Side-chain substitutions in a minibinder against diguanylate phosphodiesterase

The target, diguanylate phosphodiesterase from Cellulomonas: MAADTAPRAPSSAATWRTRLGRQPIVTSAGRTIGYEFLYRAPSRRPVRVDRWTPARQDGATAAVLDCVFGGSGVASVAADHLAFVNVTRSYLVGELSLPLDPARLVLEIVESVRADPAVLAGVKALRARGYRIAIDDFAGLDDQVALLPHADYVKLDIRDLARQGTALIRLAARFGAVLVAERVEDDATLDRCAAAGFTLFQGNIVQPTMVFERAPAVPSPRTR

The starting binder, 63 residues long: SEFEVTDADAQALMAIYARLEGTDAERRRKMVRATRRYFRRRGKRVSTRMAYGVLDLILSLSR

Here is the predicted structure of the unmutated complex.
């Protein structure tokens, strides 16, 4: 009786929820072909995930993959479109497991990944298993150029295009990858990129990043 | 730029969308106006393009 006057039942501690950003990737006609999913910290301030330690970056990628491919599955956040997710070295070399849904997942290789022999072998093996590869923030770095033969998509920021010109575009297209223009803000820029060989676009011209929350899937058991 | 859609927003907006009638195009146009009104009442300005983005998101989330 007396103990029954204790504080109410456990706090309304909600389920653990991850904040995700979603950005559509569209054709010049505005048809969606996929979405890029981005980690967002619980803080409302922008974060530089690329500046985090490797282990913390691995955790960000894991959270995005769990929310997008776990639980209700990728259809619940991307309908029947592709999901583009930034991946770290750990995923490329097989130290961390990817969702077994290669037809729906495009692996965006972040700019900081070095193209050492283990990474190159890993990328080849993932492609052989049906995963598609995107090179993120292509700027012609030697490590990125080494990945070009294995890329299905190459993503270029319009600010890098303004700085380096059409030579960067020709390099990005050398092995037939689909070119994605990033940070496209207006129709004039979209038209110029389309004329230069870009067929996919993302940026505020399409829509701002939509930020939403998802409960993560049940954590996978650790293997021994 | 980013725009946050909370679970409460998604639930409220999906309930509004479920009650709209007409062709898909008519329902989408009505929903764009309703979405802009919903956020305006909450102190947020939402363009037509943003409202279509919100609709696109909540339809995905409802699957």
């Amino acid at each position: 009786m007396a103990a029954d006057t204790a504080p109410r039942a456990p706090s309304s501690a909600a389920t653990w929820r991850t904040r995700l950003g979603r950005q559509p990737i569209v054709t010049s006609a505005g048809r969606t072909i996929g979405y890029e999913f981005l980690y967002r910290a619980p803080s409302r301030r922008p974060v530089r995930v690329d500046r985090w330690t490797p282990a913390r970056q691995d955790g960000a990628t894991a959270a995005v993959l769990d929310c997008v491919f776990g639980g209700s599955g990728v259809a619940s956040v991307a309908a029947d479109h592709l999901a583009f997710v930034n991946v770290t070295r750990s995923y490329l070399v097989g130290e961390l497991s990817l969702p077994l849904d290669p037809a729906r997942l495009v692996l965006e290789i972040v700019e900081s990944v070095r193209a050492d022999p283990a990474v190159l072998a890993g990328v080849k093996a993932l492609r052989a298993r049906g995963y598609r590869i995107a090179i993120d923030d292509f700027a012609g770095l030697d490590d990125q150029v080494a990945l070009l033969p294995h890329a299905d998509y190459v993503k270029l920021d319009i600010r890098d295009l303004a700085r380096q010109g059409t030579a960067l575009i020709r390099l990005a297209a050398r092995f037939g990858a689909v070119l994605v223009a990033e940070r496209v803000e207006d129709d004039a820029t979209l038209d110029r990129c389309a004329a230069a060989g870009f067929t996919l676009f993302q940026g505020n011209i399409v829509q701002p990043t939509m930020v939403f929350e998802r409960a993560p899937a049940v954590p996978s058991p650790r293997t021994r | 730029s980013e725009f946050e859609v909370t679970d409460a927003d998604a639930q409220a907006l999906m309930a509004i969308y479920a009650r709209l009638e007409g062709t898909d195009a008519e329902r989408r146009r009505k929903m764009v106006r309703a979405t802009r009104r919903y956020f305006r009442r909450r102190g947020k300005r939402v363009s037509t393009r943003m409202a279509y983005g919100v609709l696109d998101l909540i339809l995905s989330l409802s699957r």

The site centres on a target strand running from Thr209 to Arg214, the loop before it, a nearby helix carrying Ser76 and Val77, and several arginines. The binder pairs its short N-terminal strand with the target strand and rests its third helix alongside. All structures and outcomes here are computed, with binding judged from predicted complexes rather than measured.

Each mutant is made from the incumbent, the best design so far, and compared with it.

How does Ser60Asp alter the way the binder recognises the target?

Result: Predicted recognition improves. Ser60, in the binder's third helix, hydrogen-bonds to target Arg22 and touches target Val77. Aspartate keeps the Val77 contact and forms a salt bridge with Arg22. This pairing apparently outweighs the loss of binder Asp56's links to target Arg22 and Tyr35. Ser60Asp is carried forward.

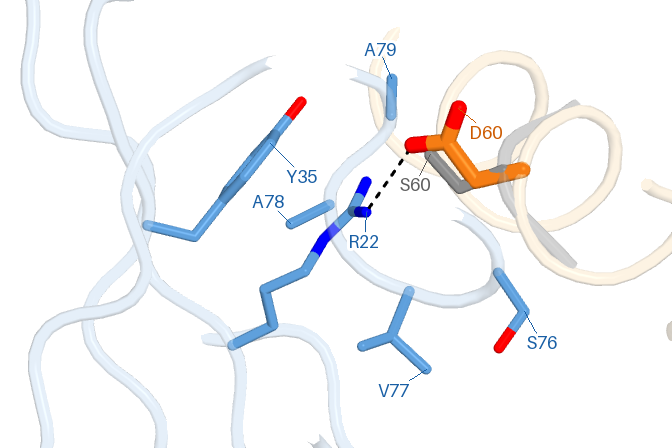
Ser60Asp, with the old side chain in gray, the new in orange, and target residues including Arg22, Tyr35 and Val77 in blue. The close-ups each come from a single predicted structure, whose polar contacts are dashed; the text follows the consensus of the predictions, so the two can differ.

Does the Asp7Thr mutant retain less affinity than the incumbent?

Result: No, predicted affinity is about the same. In the binder's first helix, Asp7 forms a salt bridge with target Arg17 but lies near the like charge of target Glu213. Threonine hydrogen-bonds to both, so losing an attraction may be balanced by relieving a repulsion. Asp7 stays.

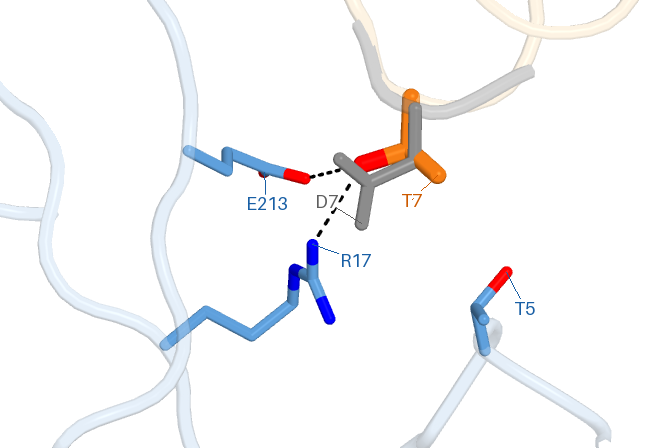
Asp7Thr with target Arg17 and Glu213.

How would you characterise the impact of Leu61Val on the bound state?

Result: The modelled bound state is destabilised. Leu61, near the end of the binder's third helix, lies against target Phe212 and Arg214. Valine keeps Phe212 and makes a backbone hydrogen bond with target Ser76, but loses Arg214, probably because it is shorter.

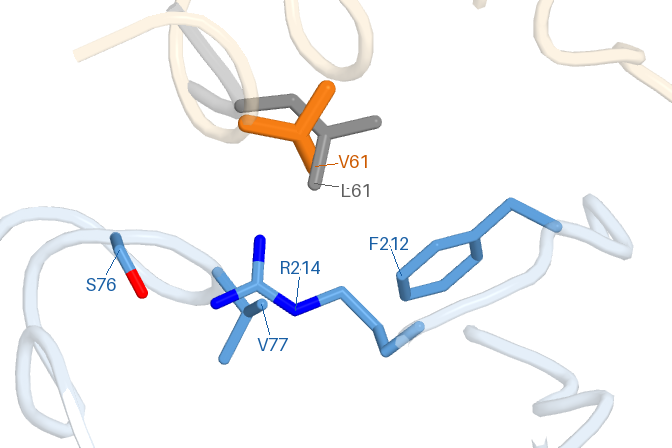
Leu61Val with target Ser76, Phe212 and Arg214.

Would swapping the incumbent for the Phe3Tyr mutant improve our hit?

Result: No, it is a predicted setback. Either residue in the binder's strand makes backbone hydrogen bonds with target Thr209 and Val211 and rests on Met210. These unchanged contacts do not explain the cost of the added hydroxyl.

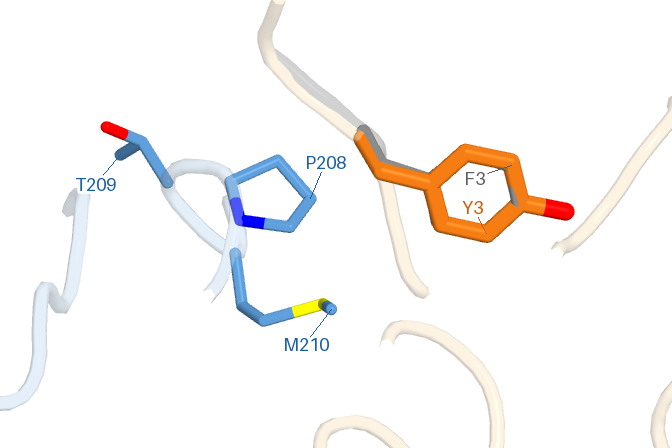
Phe3Tyr with target Pro208, Thr209 and Met210.

Does the Leu61Tyr mutant bind less well than the incumbent?

Result: Yes, it is predicted to bind far less well. No reliable complex emerges, so its contacts are unknown. A large ring with a polar tip may not fit where leucine meets target Phe212 and Arg214.

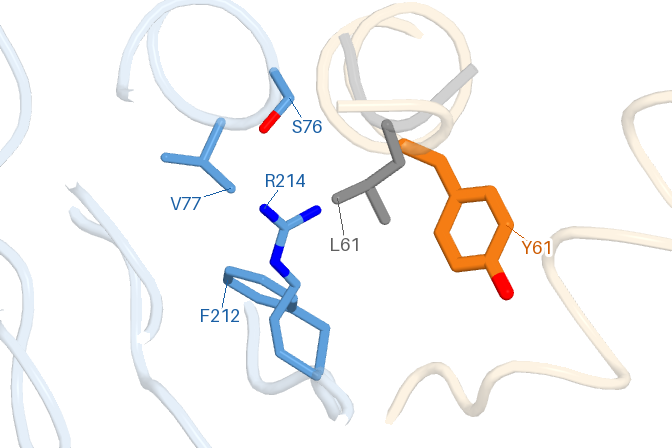
Leu61Tyr laid onto the incumbent's pose, with target Phe212 and Arg214.

How does Leu57Gln alter recognition of the target?

Result: Predicted recognition worsens sharply. Leu57, in the binder's third helix, nestles against target Arg22 and Phe212. Glutamine loses Phe212, touches target Pro24 and Met210, and makes hydrogen bonds from its backbone to Arg22 and from its side chain to the backbone of target Pro208. The binder shifts, and its Glu2 loses a salt bridge with target Arg40. The new polar bonds seem a poor exchange for leucine's nonpolar fit.

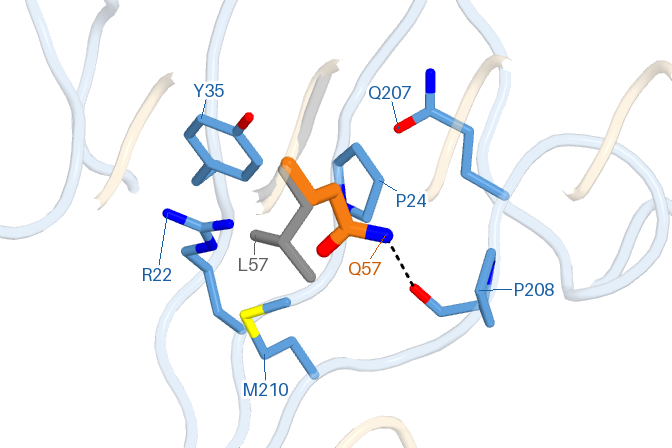
Leu57Gln, with the incumbent laid onto the mutant's pose, beside target Arg22, Pro24, Pro208 and Met210.

Does the Ser1Asp mutant retain less affinity than the incumbent?

Result: No, its computed affinity is much the same. At the binder's N-terminus, aspartate gives up serine's hydrogen bond to target Asn204 but keeps the backbone bond with target Thr209. This suggests that the Asn204 contact contributes little. Ser1 stays.

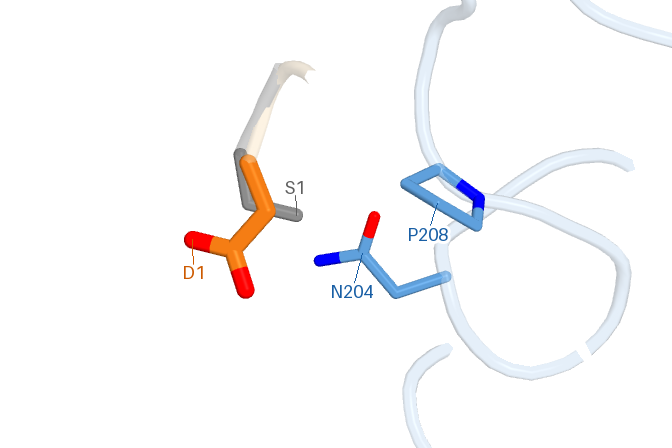
Ser1Asp with target Asn204 and Pro208.

What is the impact of Leu57Trp on the bound state?

Result: The predicted bound state is greatly destabilised. The mutant cannot be placed on the target with confidence. Tryptophan is hydrophobic, but its double ring is probably too bulky for leucine's place against target Arg22 and Phe212.

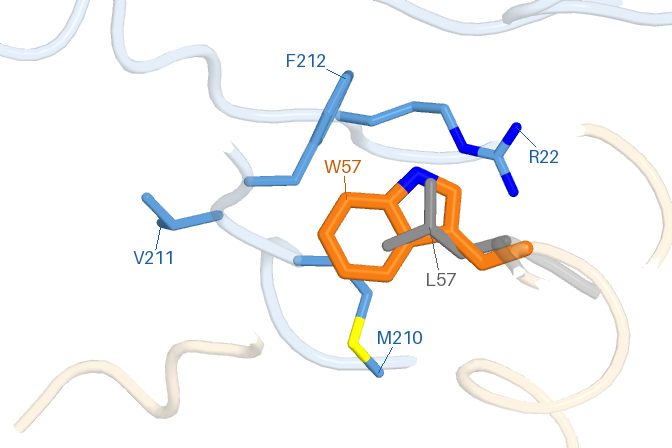
Leu57Trp laid onto the incumbent's pose, with target Arg22, Met210 and Phe212.

Would adopting Met50Phe improve our hit?

Result: No, it is a large predicted setback. Met50, in the binder's third helix, leans on target Pro208, and the mutant yields no dependable arrangement. A rigid ring may crowd a spot that accommodates flexible methionine.

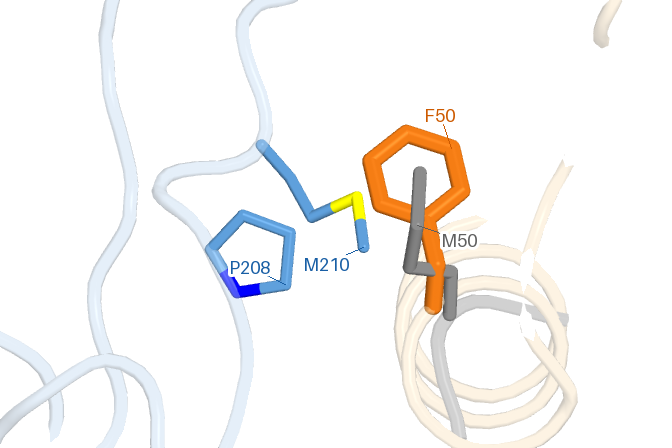
Met50Phe laid onto the incumbent's pose, with target Pro208 and Met210.

Does the Leu57Phe mutant bind less well than the incumbent?

Result: Yes, modelled binding is far weaker. Phenylalanine keeps leucine's contacts with target Arg22 and Phe212 and adds Met210. Meanwhile binder Phe3 loses Met210, binder Val5 gains it, and binder Glu2 loses target Thr209. The ring may disturb the neighbouring strand, though the contacts do not clearly account for so large a drop.

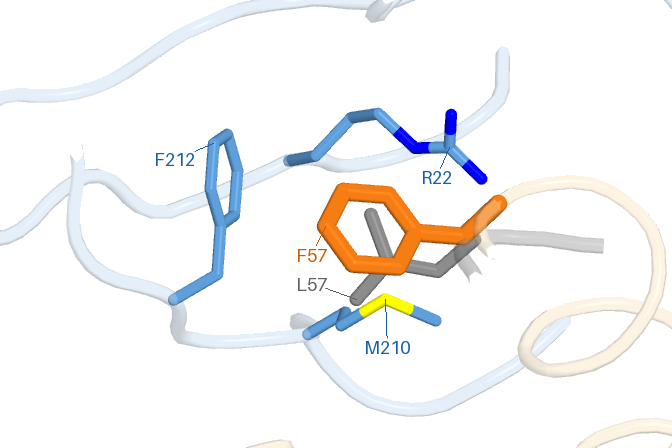
Leu57Phe with target Arg22, Met210 and Phe212.

How does Glu4Asp alter the way the binder recognises the target?

Result: Recognition is predicted to be far worse. Glu4, in the binder's strand, forms a salt bridge with target Arg19 and lies against target Val211, close to the like charge of Glu213. Aspartate keeps the charge but gives no trustworthy pose. Being one methylene shorter, it may lack the reach and nonpolar surface needed here.

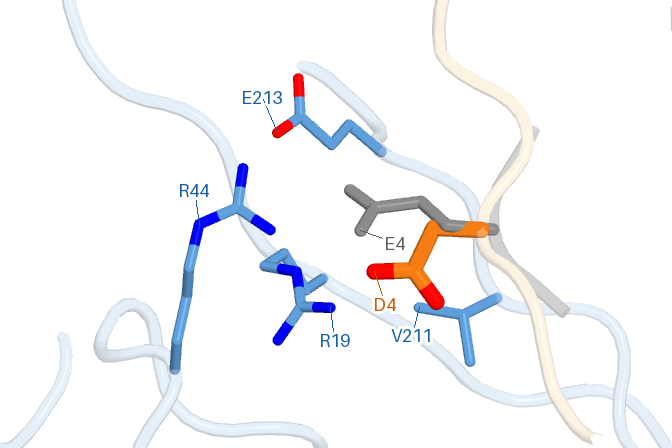
Glu4Asp laid onto the incumbent's pose, with target Arg19, Arg44, Val211 and Glu213.

Does the Val5Trp mutant retain less affinity than the incumbent?

Result: Yes, it is expected to retain far less. Binder Val5 supports strand pairing through a backbone hydrogen bond with target Val211. With tryptophan, the binder's placement is uncertain. Replacing a compact, strand-favouring residue with a bulky one may upset that pairing.

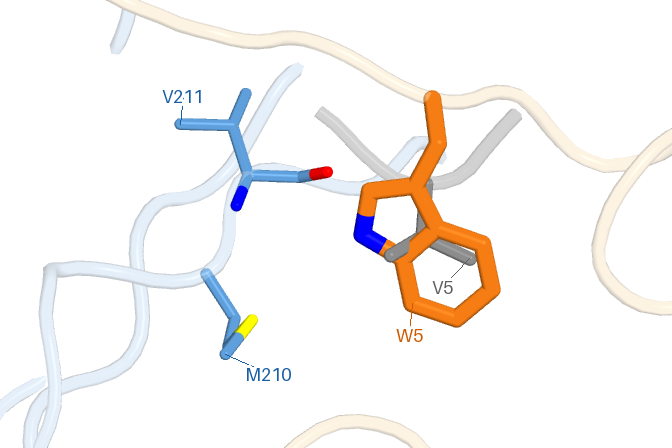
Val5Trp laid onto the incumbent's pose, with target Met210 and Val211.

How would you characterise the effect of Leu61Ser on the bound state?

Result: The computed bound state is severely destabilised. No convincing complex is found, and small, polar serine presumably cannot replace leucine's packing against target Phe212 and Arg214. Taken with valine and tyrosine, this suggests a need for leucine's size as well as its nonpolar character.

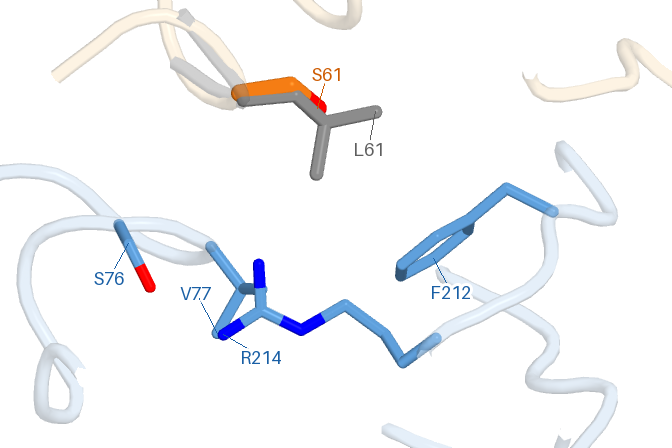
Leu61Ser laid onto the incumbent's pose, with target Phe212 and Arg214.

Would swapping the incumbent for the Glu4Leu mutant improve our hit?

Result: No, it is predicted to be a lateral change. Leucine gives up the salt bridge but packs against target Arg19 and Val211, and puts no like charge near target Glu213. Set beside aspartate, it suggests that packing matters more here than charge. Glu4 stays.

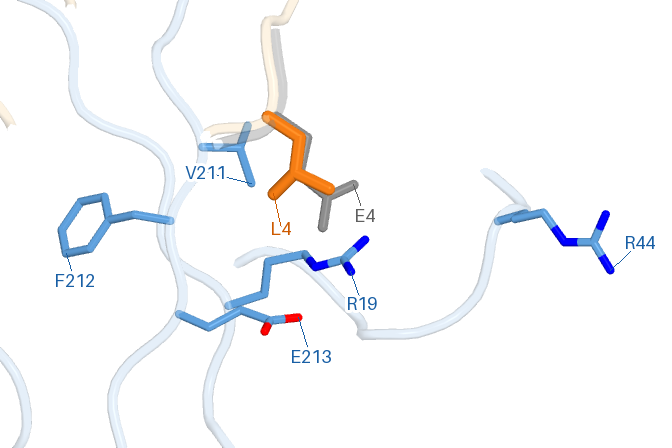
Glu4Leu with target Arg19, Val211 and Glu213.

Does the Met50Thr mutant bind less well than the incumbent?

Result: No, it is predicted to bind better. Threonine keeps methionine's contact with target Pro208, and binder Phe3 now reaches that proline too. A smaller side chain may let helix and strand settle together around the target loop, which would also fit the poor showing of Met50Phe. Met50Thr is carried forward.

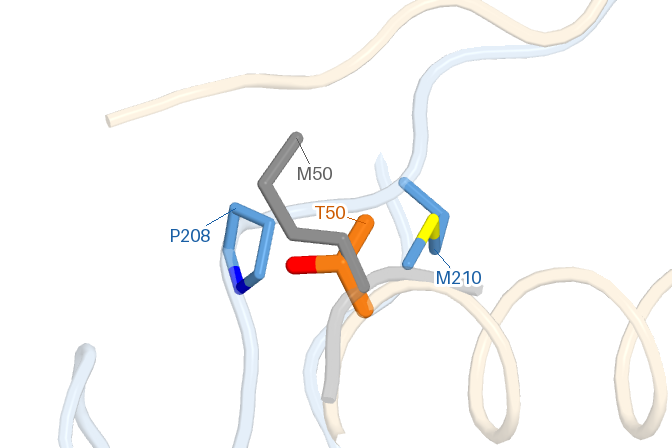
Met50Thr with target Pro208 and Met210.

How does Leu57Ala alter recognition of the target?

Result: Modelled recognition worsens greatly. No reliable pose results, and alanine's methyl group is probably too short to replace leucine against target Arg22 and Phe212. Smaller, polar and aromatic replacements all fare badly here.

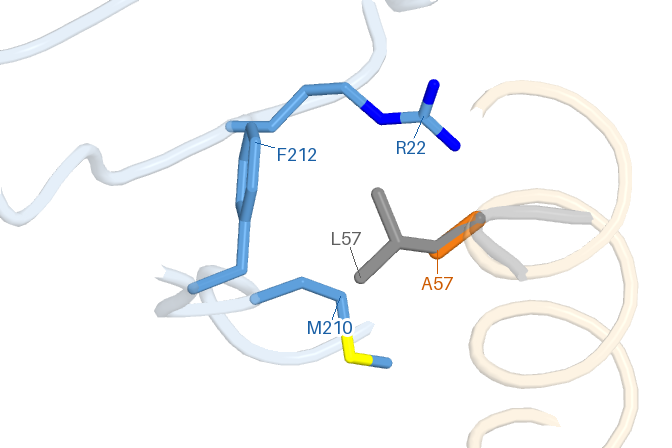
Leu57Ala laid onto the incumbent's pose, with target Arg22, Met210 and Phe212.

The best design overall carries Ser60Asp and Met50Thr, has a confidently modelled interface, and is predicted to bind far better than the start: SEFEVTDADAQALMAIYARLEGTDAERRRKMVRATRRYFRRRGKRVSTRTAYGVLDLILDLSR

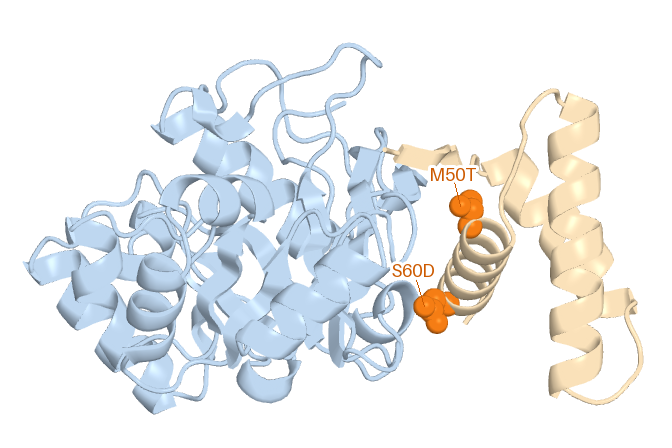
The final complex, with the target in pale blue, the binder in pale orange, and the Ser60Asp and Met50Thr side chains as orange spheres.

The predictions favour a binder that pairs a strand with target Thr209 and Val211 and fits a helix closely beside it. In the binder's helix, they favour aspartate at 60 facing target Arg22, compact threonine at 50 against target Pro208, and leucines at 57 and 61 against target Phe212. In its strand, they favour phenylalanine at 3, valine at 5, and glutamate or leucine at 4 to cover target Val211. Binder positions 1 and 7 each tolerate the one polar alternative tried.

The substitutions to avoid, by these predictions, are aromatic rings at binder positions 5, 50, 57 and 61, smaller or polar replacements for Leu57 and Leu61, tyrosine at 3, and aspartate at 4.